# Mutations in a nanobody designed against ribosomal protein uL6

The target was large ribosomal subunit protein uL6: MSRVGNRVLVVPAGVTVDISASNFVSVTGKLGKLERAFSPKVKITLQDNTLTTQRLNEEKATKQLHGTTNALLANMLKGVSEGFQINLEIKGVGYKAELKGNKLVVAAGYSHLVTLDIPSNVEVKVPKPVEISVKGIDKQAVGAFAAVVREIRKPNPYSGKGISYKGEKIRRKEGKTASK

The starting binder was a 125-residue nanobody, numbered sequentially along its chain: QVQLVESGGGSVQAGGSLRLSCAASGKTFSIKSMGWFRQAPGKEREGVAALVRGIDLTYYADSVKGRFTVSLDNAKNTVYLQMNSLKPEDTALYYCAAGNRYSLLNLNADDVNYWGQGTQVTVSA

This is the structural model for those sequences.
């Protein structure tokens, strides 16, 4: 039995939640503010410093929205209070990253450097040339930018080179036998 | 399922402007990226512009960079392509594209999960 939508979410200390009649939710904490409109098919209730979600009917689509709404609210609460961070690491001779102004510049074995503008809703740091840190209060934004960076040069199981999530296990393979 | 419906195509003189629209409907929550491809007669379909939902990150083909702008109205599930300083070589059938992954930013048609039917843009000298 799925219980994601039935979770009771505790509002962290220092976090303020505002819910409009149209299901527009504003969550403000020490790290910032997040806002989102949610489907009116899921009722969102703030009482006694807790958030709960209740689906208004038993349709399959509404059951999915119920779980998704609860999960997104949980992420908003954590984001504005603790934040989210994804760390990436780079392996390969000559592969490295560098910050130049509001741009992330990556050398990853191409004939050119790959340059990405850094979105306004994430913070990127390069503590070492082979380490990239992506931080922010919006879980989707942090995850999306980290994924874009990793997709510059995904880890190669044969050479071990590429950009990976820190702690990601990449098993090396000997060369592929053709279609066997 | 996701359905993509383009509009805003037409004919214009070189140097002119057009704005394409693409409304997405259906199970749009799965869409992570959206963009535009085009196909001129006798040529392969090529990527024009793409964006990621939820962050301010866009990609453009070199041939349109600085002239075209892709944007998203998330409330309406509608992606736009503002095309300025149009040239005769921009003449093509323009397709709206959506992907369930972020790799659509590579402007690779193989990463497209949903296609529109296309809208014609004709630029006369």
């Amino acid at each position: 039995m799925s219980r994601v939508g039935n979770r009771v979410l505790v509002v962290p200390a220092g976090v303020t939640v505002d819910i409009s009649a149209s299901n527009f939710v504003s969550v403000t904490g020490k790290l910032g503010k997040l806002e989102r409109a949610f489907s009116p098919k899921v009722k969102i209730t703030l009482q006694d410093n807790t958030l709960t979600t209740q689906r208004l009917n038993e349709e399959k689509a509404t059951k999915q929205l119920h779980g998704t709404t609860n999960a997104l609210l949980a992420n908003m609460l954590k984001g504005v209070s603790e934040g989210f961070q994804i760390n990436l690491e780079i392996k390969g001779v000559g592969y490295k990253a560098e910050l130049k102004g509001n741009k992330l510049v990556v050398a990853a074995g191409y004939s050119h450097l790959v340059t990405l503008d850094i979105p306004s809703n994430v913070e990127v740091k390069v503590p070492k040339p082979v380490e990239i840190s992506v931080k922010g209060i919006d879980k989707q934004a942090v995850g999306a930018f980290a994924a874009v960076v990793r997709e510059i040069r995904k880890p190669n199981p044969y050479s071990g080179k590429g950009i990976s999530y820190k702690g990601e296990k990449i098993r090396r393979k000997e060369g592929k036998t053709a279609s066997k | 399922q996701v359905q993509l419906v383009e509009s805003g195509g037409g004919s214009v003189q070189a140097g002119g402007s057009l704005r394409l629209s693409c409304a997405a409907s259906g199970k749009t929550f799965s869409i992570k990226s959206m963009g535009w491809f085009r196909q001129a007669p006798g040529k392969e379909r090529e990527g024009v512009a793409a964006l990621v939902r939820g962050i301010d990150l866009t990609y453009y083909a070199d041939s349109v960079k600085g002239r075209f702008t892709v944007s998203l109205d998330n409330a309406k599930n509608t992606v736009y392509l503002q095309m300025n300083s149009l040239k005769p070589e921009d003449t093509a059938l323009y397709y709206c594209a959506a992907g369930n992954r972020y790799s659509l930013l590579n402007l690779n048609a193989d990463d497209v999960n949903y296609w529109g039917q296309g809208t014609q843009v004709t630029v006369s000298a």

The site centred on a target helix bearing nonpolar Ala141, Ala144, Phe145, Ala147, Val148 and Ile152 alongside polar Gln140 and acidic Glu151. Nearby strands supplied Val114, Leu116 and Asp117, and loops supplied Tyr110, Pro119, Asn121 and Lys154.

Every structure and effect reported here came from prediction rather than measurement. Each trial mutated the best design so far, termed the parent sequence.

## Trial 1: Y102I

Binding was modelled for Y102I, in CDR3, and the mutation hurt it. An aromatic ring gave way to a smaller, branched side chain, but neither design could be placed reliably on the target, so contacts offered no explanation. The mutation was dropped.

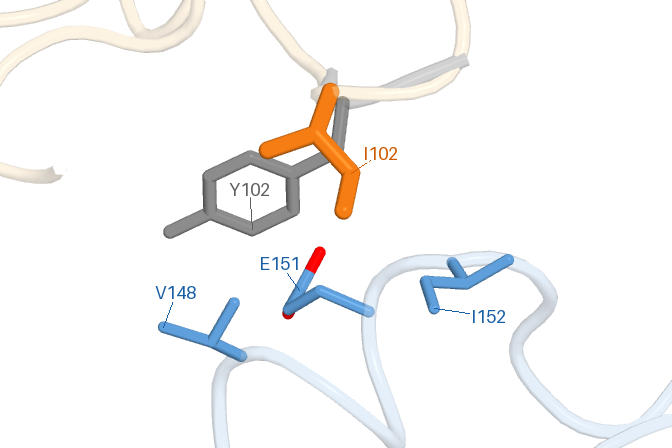
Y102I near target Val148, Glu151 and Ile152, with the old binder overlaid on the new pose (old side chain gray, new orange, target blue). The close-ups each come from a single predicted structure, whose polar contacts are dashed; the discussion ignores those that don't recur across predictions.

## Trial 2: D56S and N108D

Relative to the parent sequence, D56S and N108D gave a poorer predicted binder and were discarded. The pair moved a negative charge from CDR2 to CDR3, and the binding mode remained uncertain.

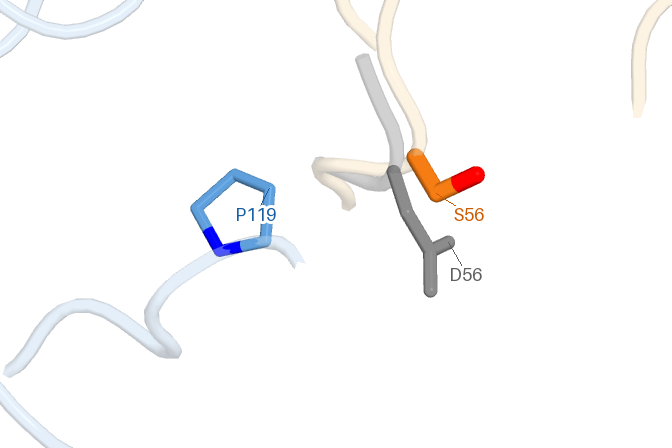
D56S beside target Pro119.

## Trial 3: I55F and Y59I

As a result of I55F and Y59I, predicted affinity fell. CDR2 gained one aromatic ring and lost another, with no dependable complex to show which mattered. Neither mutation was kept.

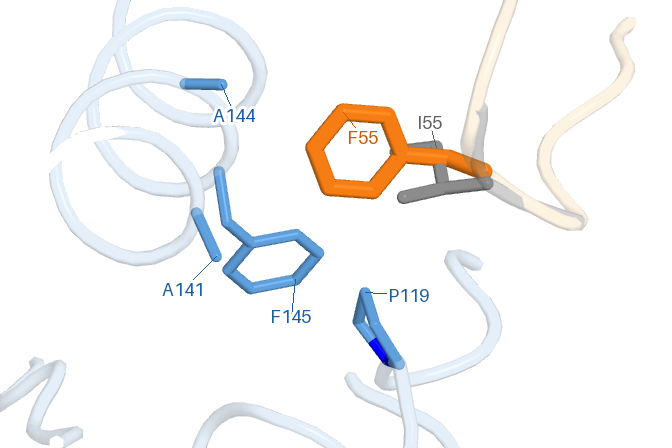
I55F near target Pro119, Ala141, Ala144 and Phe145, with the old binder overlaid on the new pose.

## Trial 4: Y102Q and L105A

Once Y102Q and L105A were in the sequence, expected affinity was lower. Both removed hydrophobic surface from CDR3, although the uncertain docking left the cause open. The starting design remained the parent sequence.

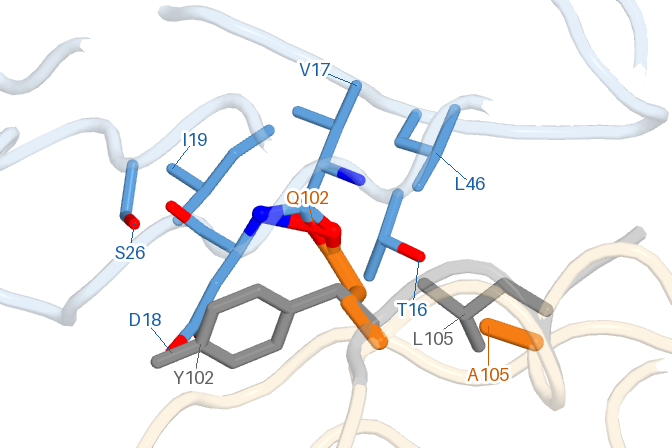
Y102Q and L105A with target Thr16, Val17, Asp18 and Ile19, the old binder overlaid on the new pose.

## Trial 5: G54F and L104I

In predicted binding, the variant with G54F and L104I was improved, and both were carried forward. The nanobody now adopted a well-defined position, with its CDR2 Phe54 resting against target Gln140, while its CDR3 Ile104 made no consistent contact. A ring offers packing surface that glycine lacks, but this trial could not separate the two mutations.

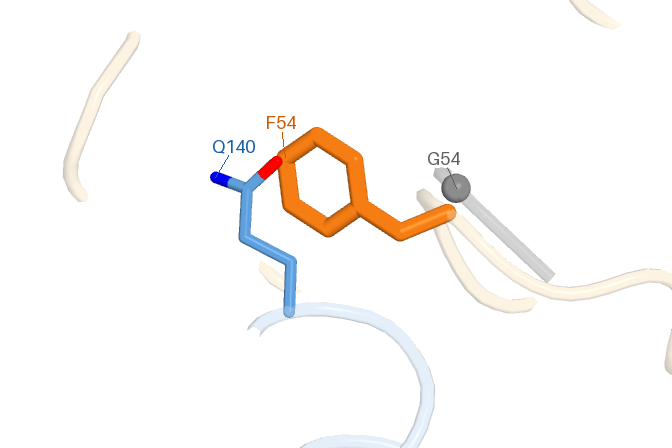
G54F beside target Gln140.

## Trial 6: F54T and L57F

Introduced together into CDR2, F54T and L57F were a large setback for predicted binding and were dropped. Binder Phe54 had contacted target Gln140, and binder Leu57 target Val148, whereas the variant had no reliable placement. Lost surface at 54 or crowding at 57 may have been responsible.

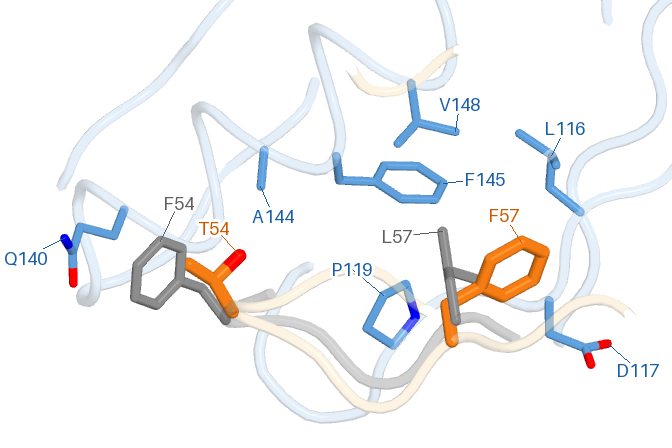
F54T and L57F overlaid on the earlier pose, near target Asp117, Gln140, Phe145 and Val148.

## Trial 7: L57H and Y102L

Binding was computed for L57H with Y102L, which hurt it severely; neither was retained. Binder Tyr102 had covered target Ala144, Ala147 and Val148 and formed a backbone hydrogen bond to Glu151. The variant no longer docked clearly, perhaps because leucine covered less of this patch or because polar histidine suited target Val148 poorly.

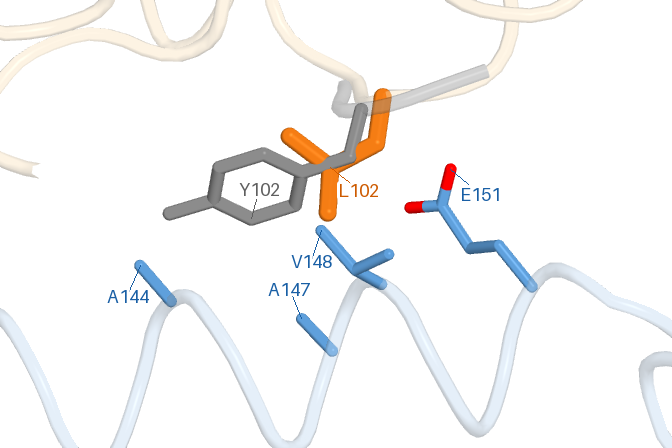
Y102L overlaid on the earlier pose, near target Ala144, Ala147, Val148 and Glu151.

## Trial 8: F54H and Y102L

Compared with the parent sequence, F54H and Y102L made a far poorer predicted binder, which was rejected. The ring facing target Gln140 became more polar, the ring over the helix's alanines disappeared, and no trustworthy complex remained. Either change could have contributed.

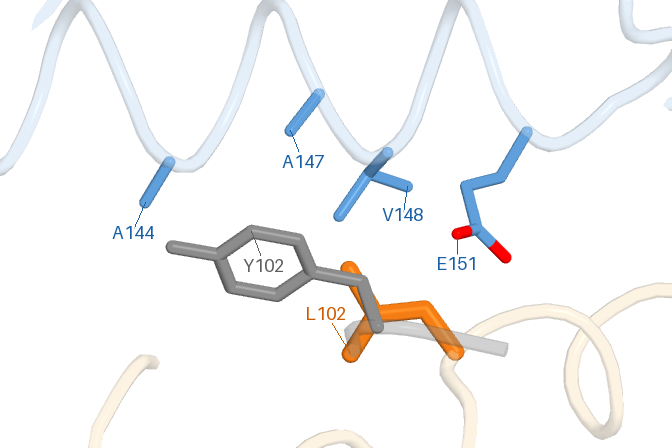
Y102L with target Ala144, Ala147, Val148 and Glu151.

## Trial 9: M34L and S103R

With M34L and S103R, predicted affinity was gained, and both entered the parent sequence. Binder residue 34, in CDR1, made no stable target contact in either form. In CDR3, Ser103 had formed a backbone hydrogen bond to target Glu151; the longer Arg103 lay against that residue and hydrogen-bonded to its backbone, plausibly helped by its reach. Binder Asp56 also gained packing with target Pro119 and hydrogen bonds to Ser120, while binder Tyr102 lost its bond to target Glu151.

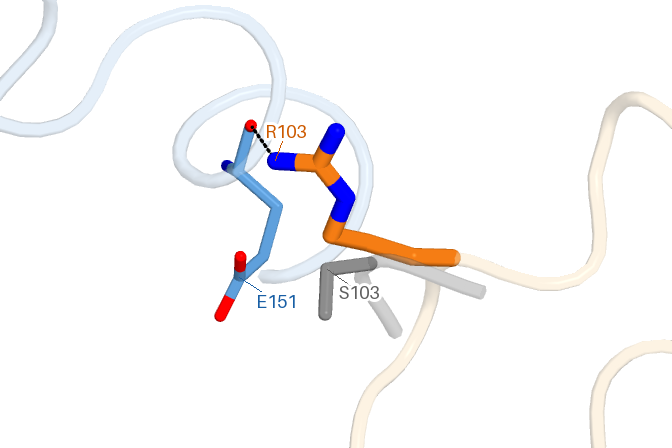
S103R beside target Glu151.

## Trial 10: F54V

With F54V in place, modelled affinity was lower, so the binder kept Phe54. Valine reached both target Gln140 and Ala144, but the backbone hydrogen bond that Phe54 by then made to target Asn121 vanished, as did binder Asp56's contacts with target Pro119 and Ser120. The smaller, branched residue may have seated CDR2 differently.

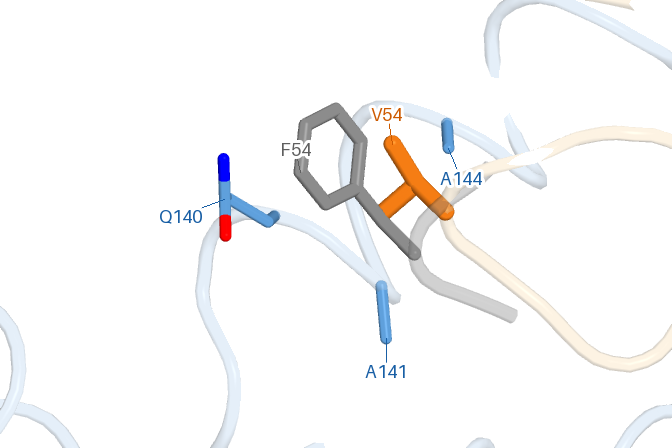
F54V with target Gln140, Ala141 and Ala144.

## Trial 11: F54S

In computed binding, the F54S variant was greatly impaired and was discarded. Serine only grazed target Gln140 and Ala144, and binder Asp56 again lost its contacts. The order of phenylalanine, then valine, then serine suggested that this position benefited from a large nonpolar surface.

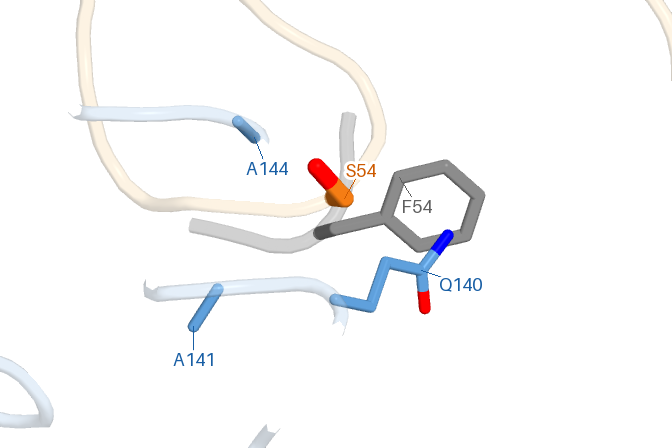
F54S with target Gln140, Ala141 and Ala144.

## Trial 12: I55L and Y102D

In this binder, I55L and Y102D were a major setback for expected binding and were not kept. Binder Ile55 had nestled among target Pro119, Ala141, Ala144 and Phe145, but the variant's placement was unresolved. Leucine's different branching may have fitted badly, or the aspartate may have been costly to bury against nonpolar target Ala144, Ala147 and Val148.

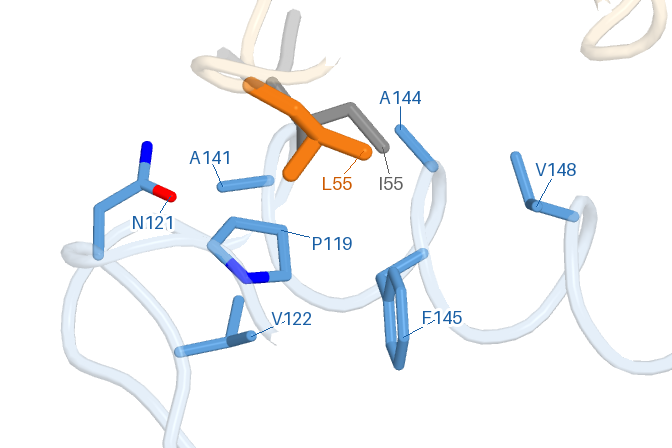
I55L among target Pro119, Ala141, Ala144 and Phe145.

## Trial 13: S33V and N106D

Binding was predicted for S33V with N106D, which helped it, and both were retained. Neither binder position, in CDR1 and CDR3 respectively, touched the target consistently before or after. Elsewhere, binder Arg101 gained packing against target Glu151, and binder Leu105 against target Val114 and Ile152, while binder Phe54 lost its bond to target Asn121. The benefit was presumably indirect, perhaps through loop conformation.

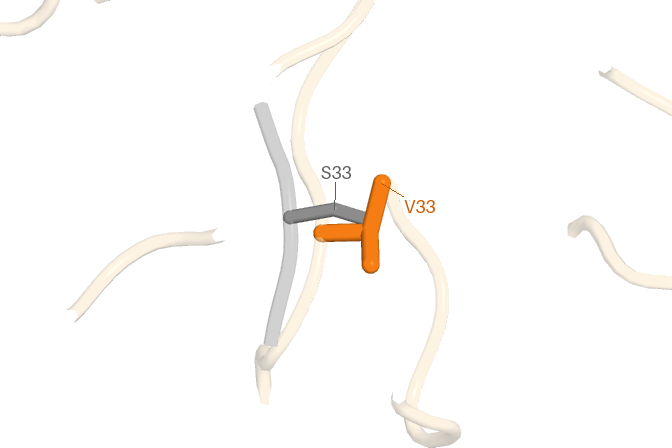
S33V, with no target residue close enough to be drawn.

## Trial 14: L105I

Relative to the parent sequence, L105I produced a better predicted binder and was carried forward. This CDR3 residue kept its contacts with target Val114 and Ile152 and added Tyr110, to which binder Arg103 now hydrogen-bonded. Since leucine and isoleucine are isomers, the gain probably reflected shape rather than size.

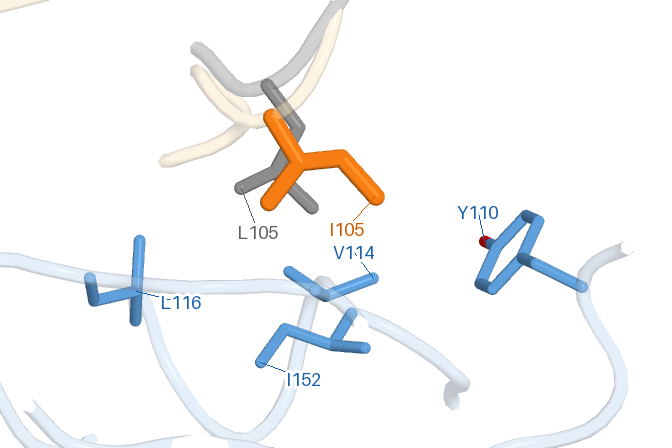
L105I among target Tyr110, Val114, Leu116 and Ile152.

## Trial 15: L57I and I105T

As a result of L57I and I105T, much predicted affinity was lost, and the pair was rejected. Binder residue 57 kept target Phe145 but exchanged Asp117 and Val148 for Pro119. The smaller, polar Thr105 disengaged from the target, and binder Arg101 lost its packing and Arg103 its hydrogen bonds. CDR3 may have lost a hydrophobic anchor, although L57I could also have contributed.

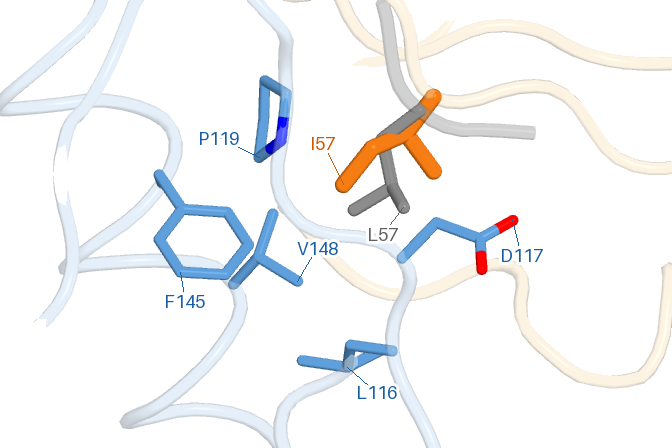
L57I near target Asp117, Pro119, Phe145 and Val148.

## Trial 16: F54I and Y102L

Once F54I and Y102L were present, computed affinity was far lower, and both were dropped. Binder Ile54 met target Gln140 and Ala144, but binder Leu102 kept only target Val148, losing both alanines. Binder Val52, Ile55 and Arg101 each lost packing, suggesting a wider loosening that a new hydrogen bond from binder Arg103 to the backbone of target Ile152 did not offset.

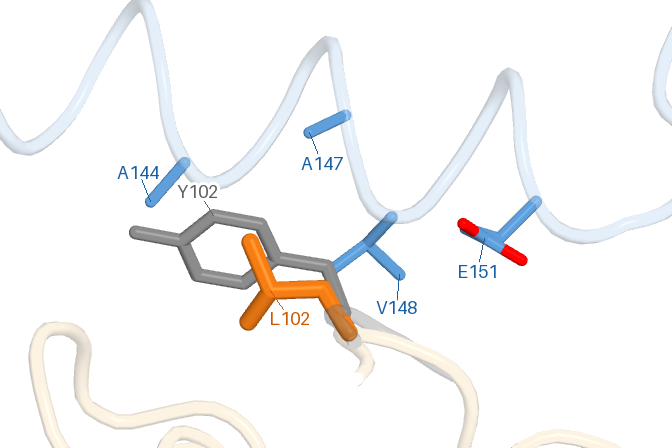
Y102L facing target Ala144, Ala147, Val148 and Glu151.

## Trial 17: I55W and Y102L

In modelled binding, the variant with I55W and Y102L was severely impaired and was set aside. It had no dependable binding mode. Tryptophan may have been too bulky for the space by target Pro119 and Phe145, but its effect could not be separated from the loss of binder Tyr102.

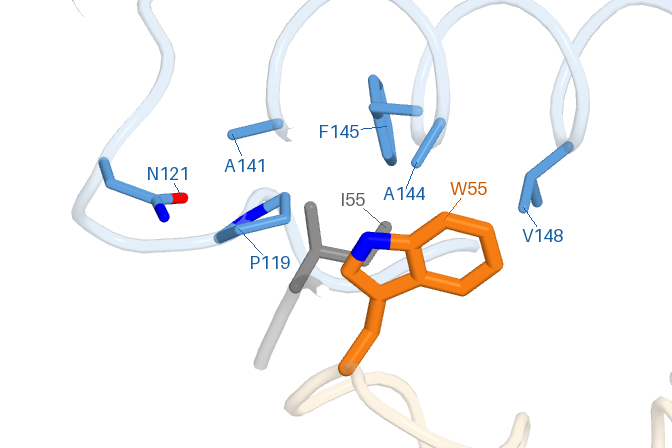
I55W among target Pro119, Ala141, Ala144 and Phe145.

## Trial 18: R103S

Introduced alone, the reversion R103S was a setback for predicted binding, so arginine stayed. Serine merely brushed target Glu151, forfeiting the hydrogen bonds to its backbone and to target Tyr110, and binder Arg101 lost its packing there. This isolated a contribution from binder Arg103, which had originally arrived together with M34L.

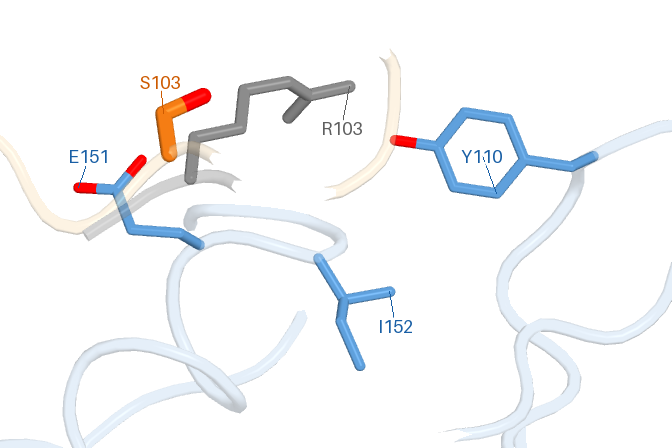
R103S near target Tyr110, Glu151 and Ile152.

## The final design and the target's preferences

The best design came from trial 14: QVQLVESGGGSVQAGGSLRLSCAASGKTFSIKVLGWFRQAPGKEREGVAALVRFIDLTYYADSVKGRFTVSLDNAKNTVYLQMNSLKPEDTALYYCAAGNRYRIIDLNADDVNYWGQGTQVTVSA

It carried S33V, M34L, G54F, S103R, L104I, L105I and N106D, and was predicted to bind far better than the starting design, through a confidently modelled interface.

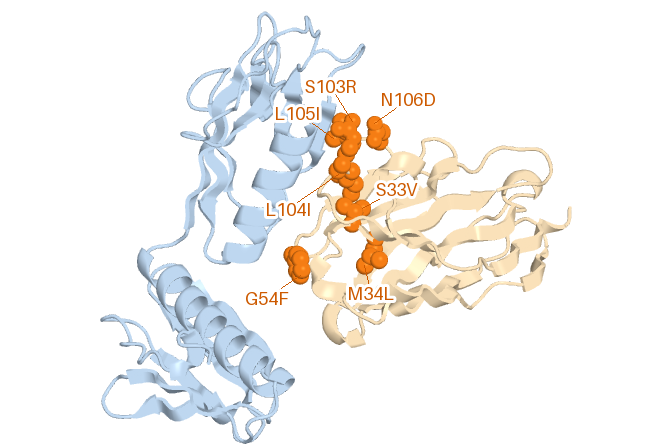
The final complex, with the target pale blue, the binder pale orange and side chains that differ from the start as orange spheres.

In binder CDR2, the predictions favored hydrophobic side chains: Val52 against target Val148, a large Phe54 against Gln140, Ile55 between Pro119 and the helix, and Leu57 against Asp117, Phe145 and Val148.

In CDR3, they favored aromatic Tyr102 across target Ala144, Ala147 and Val148, and branched, nonpolar Ile105 against target Tyr110, Val114 and Ile152. Two binder arginines supplied polar contacts: Arg103 hydrogen-bonded to target Tyr110 and the Glu151 backbone, while Arg101, never mutated, formed a salt bridge with target Glu151 despite the nearby positive charge of Lys154.

Single mutations supported the choices at binder positions 54, 102, 103 and 105, whereas 55 and 57 were changed only alongside other residues. The predictions argued against shrinking 54 or 103 and against removing the ring at 102, and, less certainly, against reshaping 55 or 57 or making 105 polar.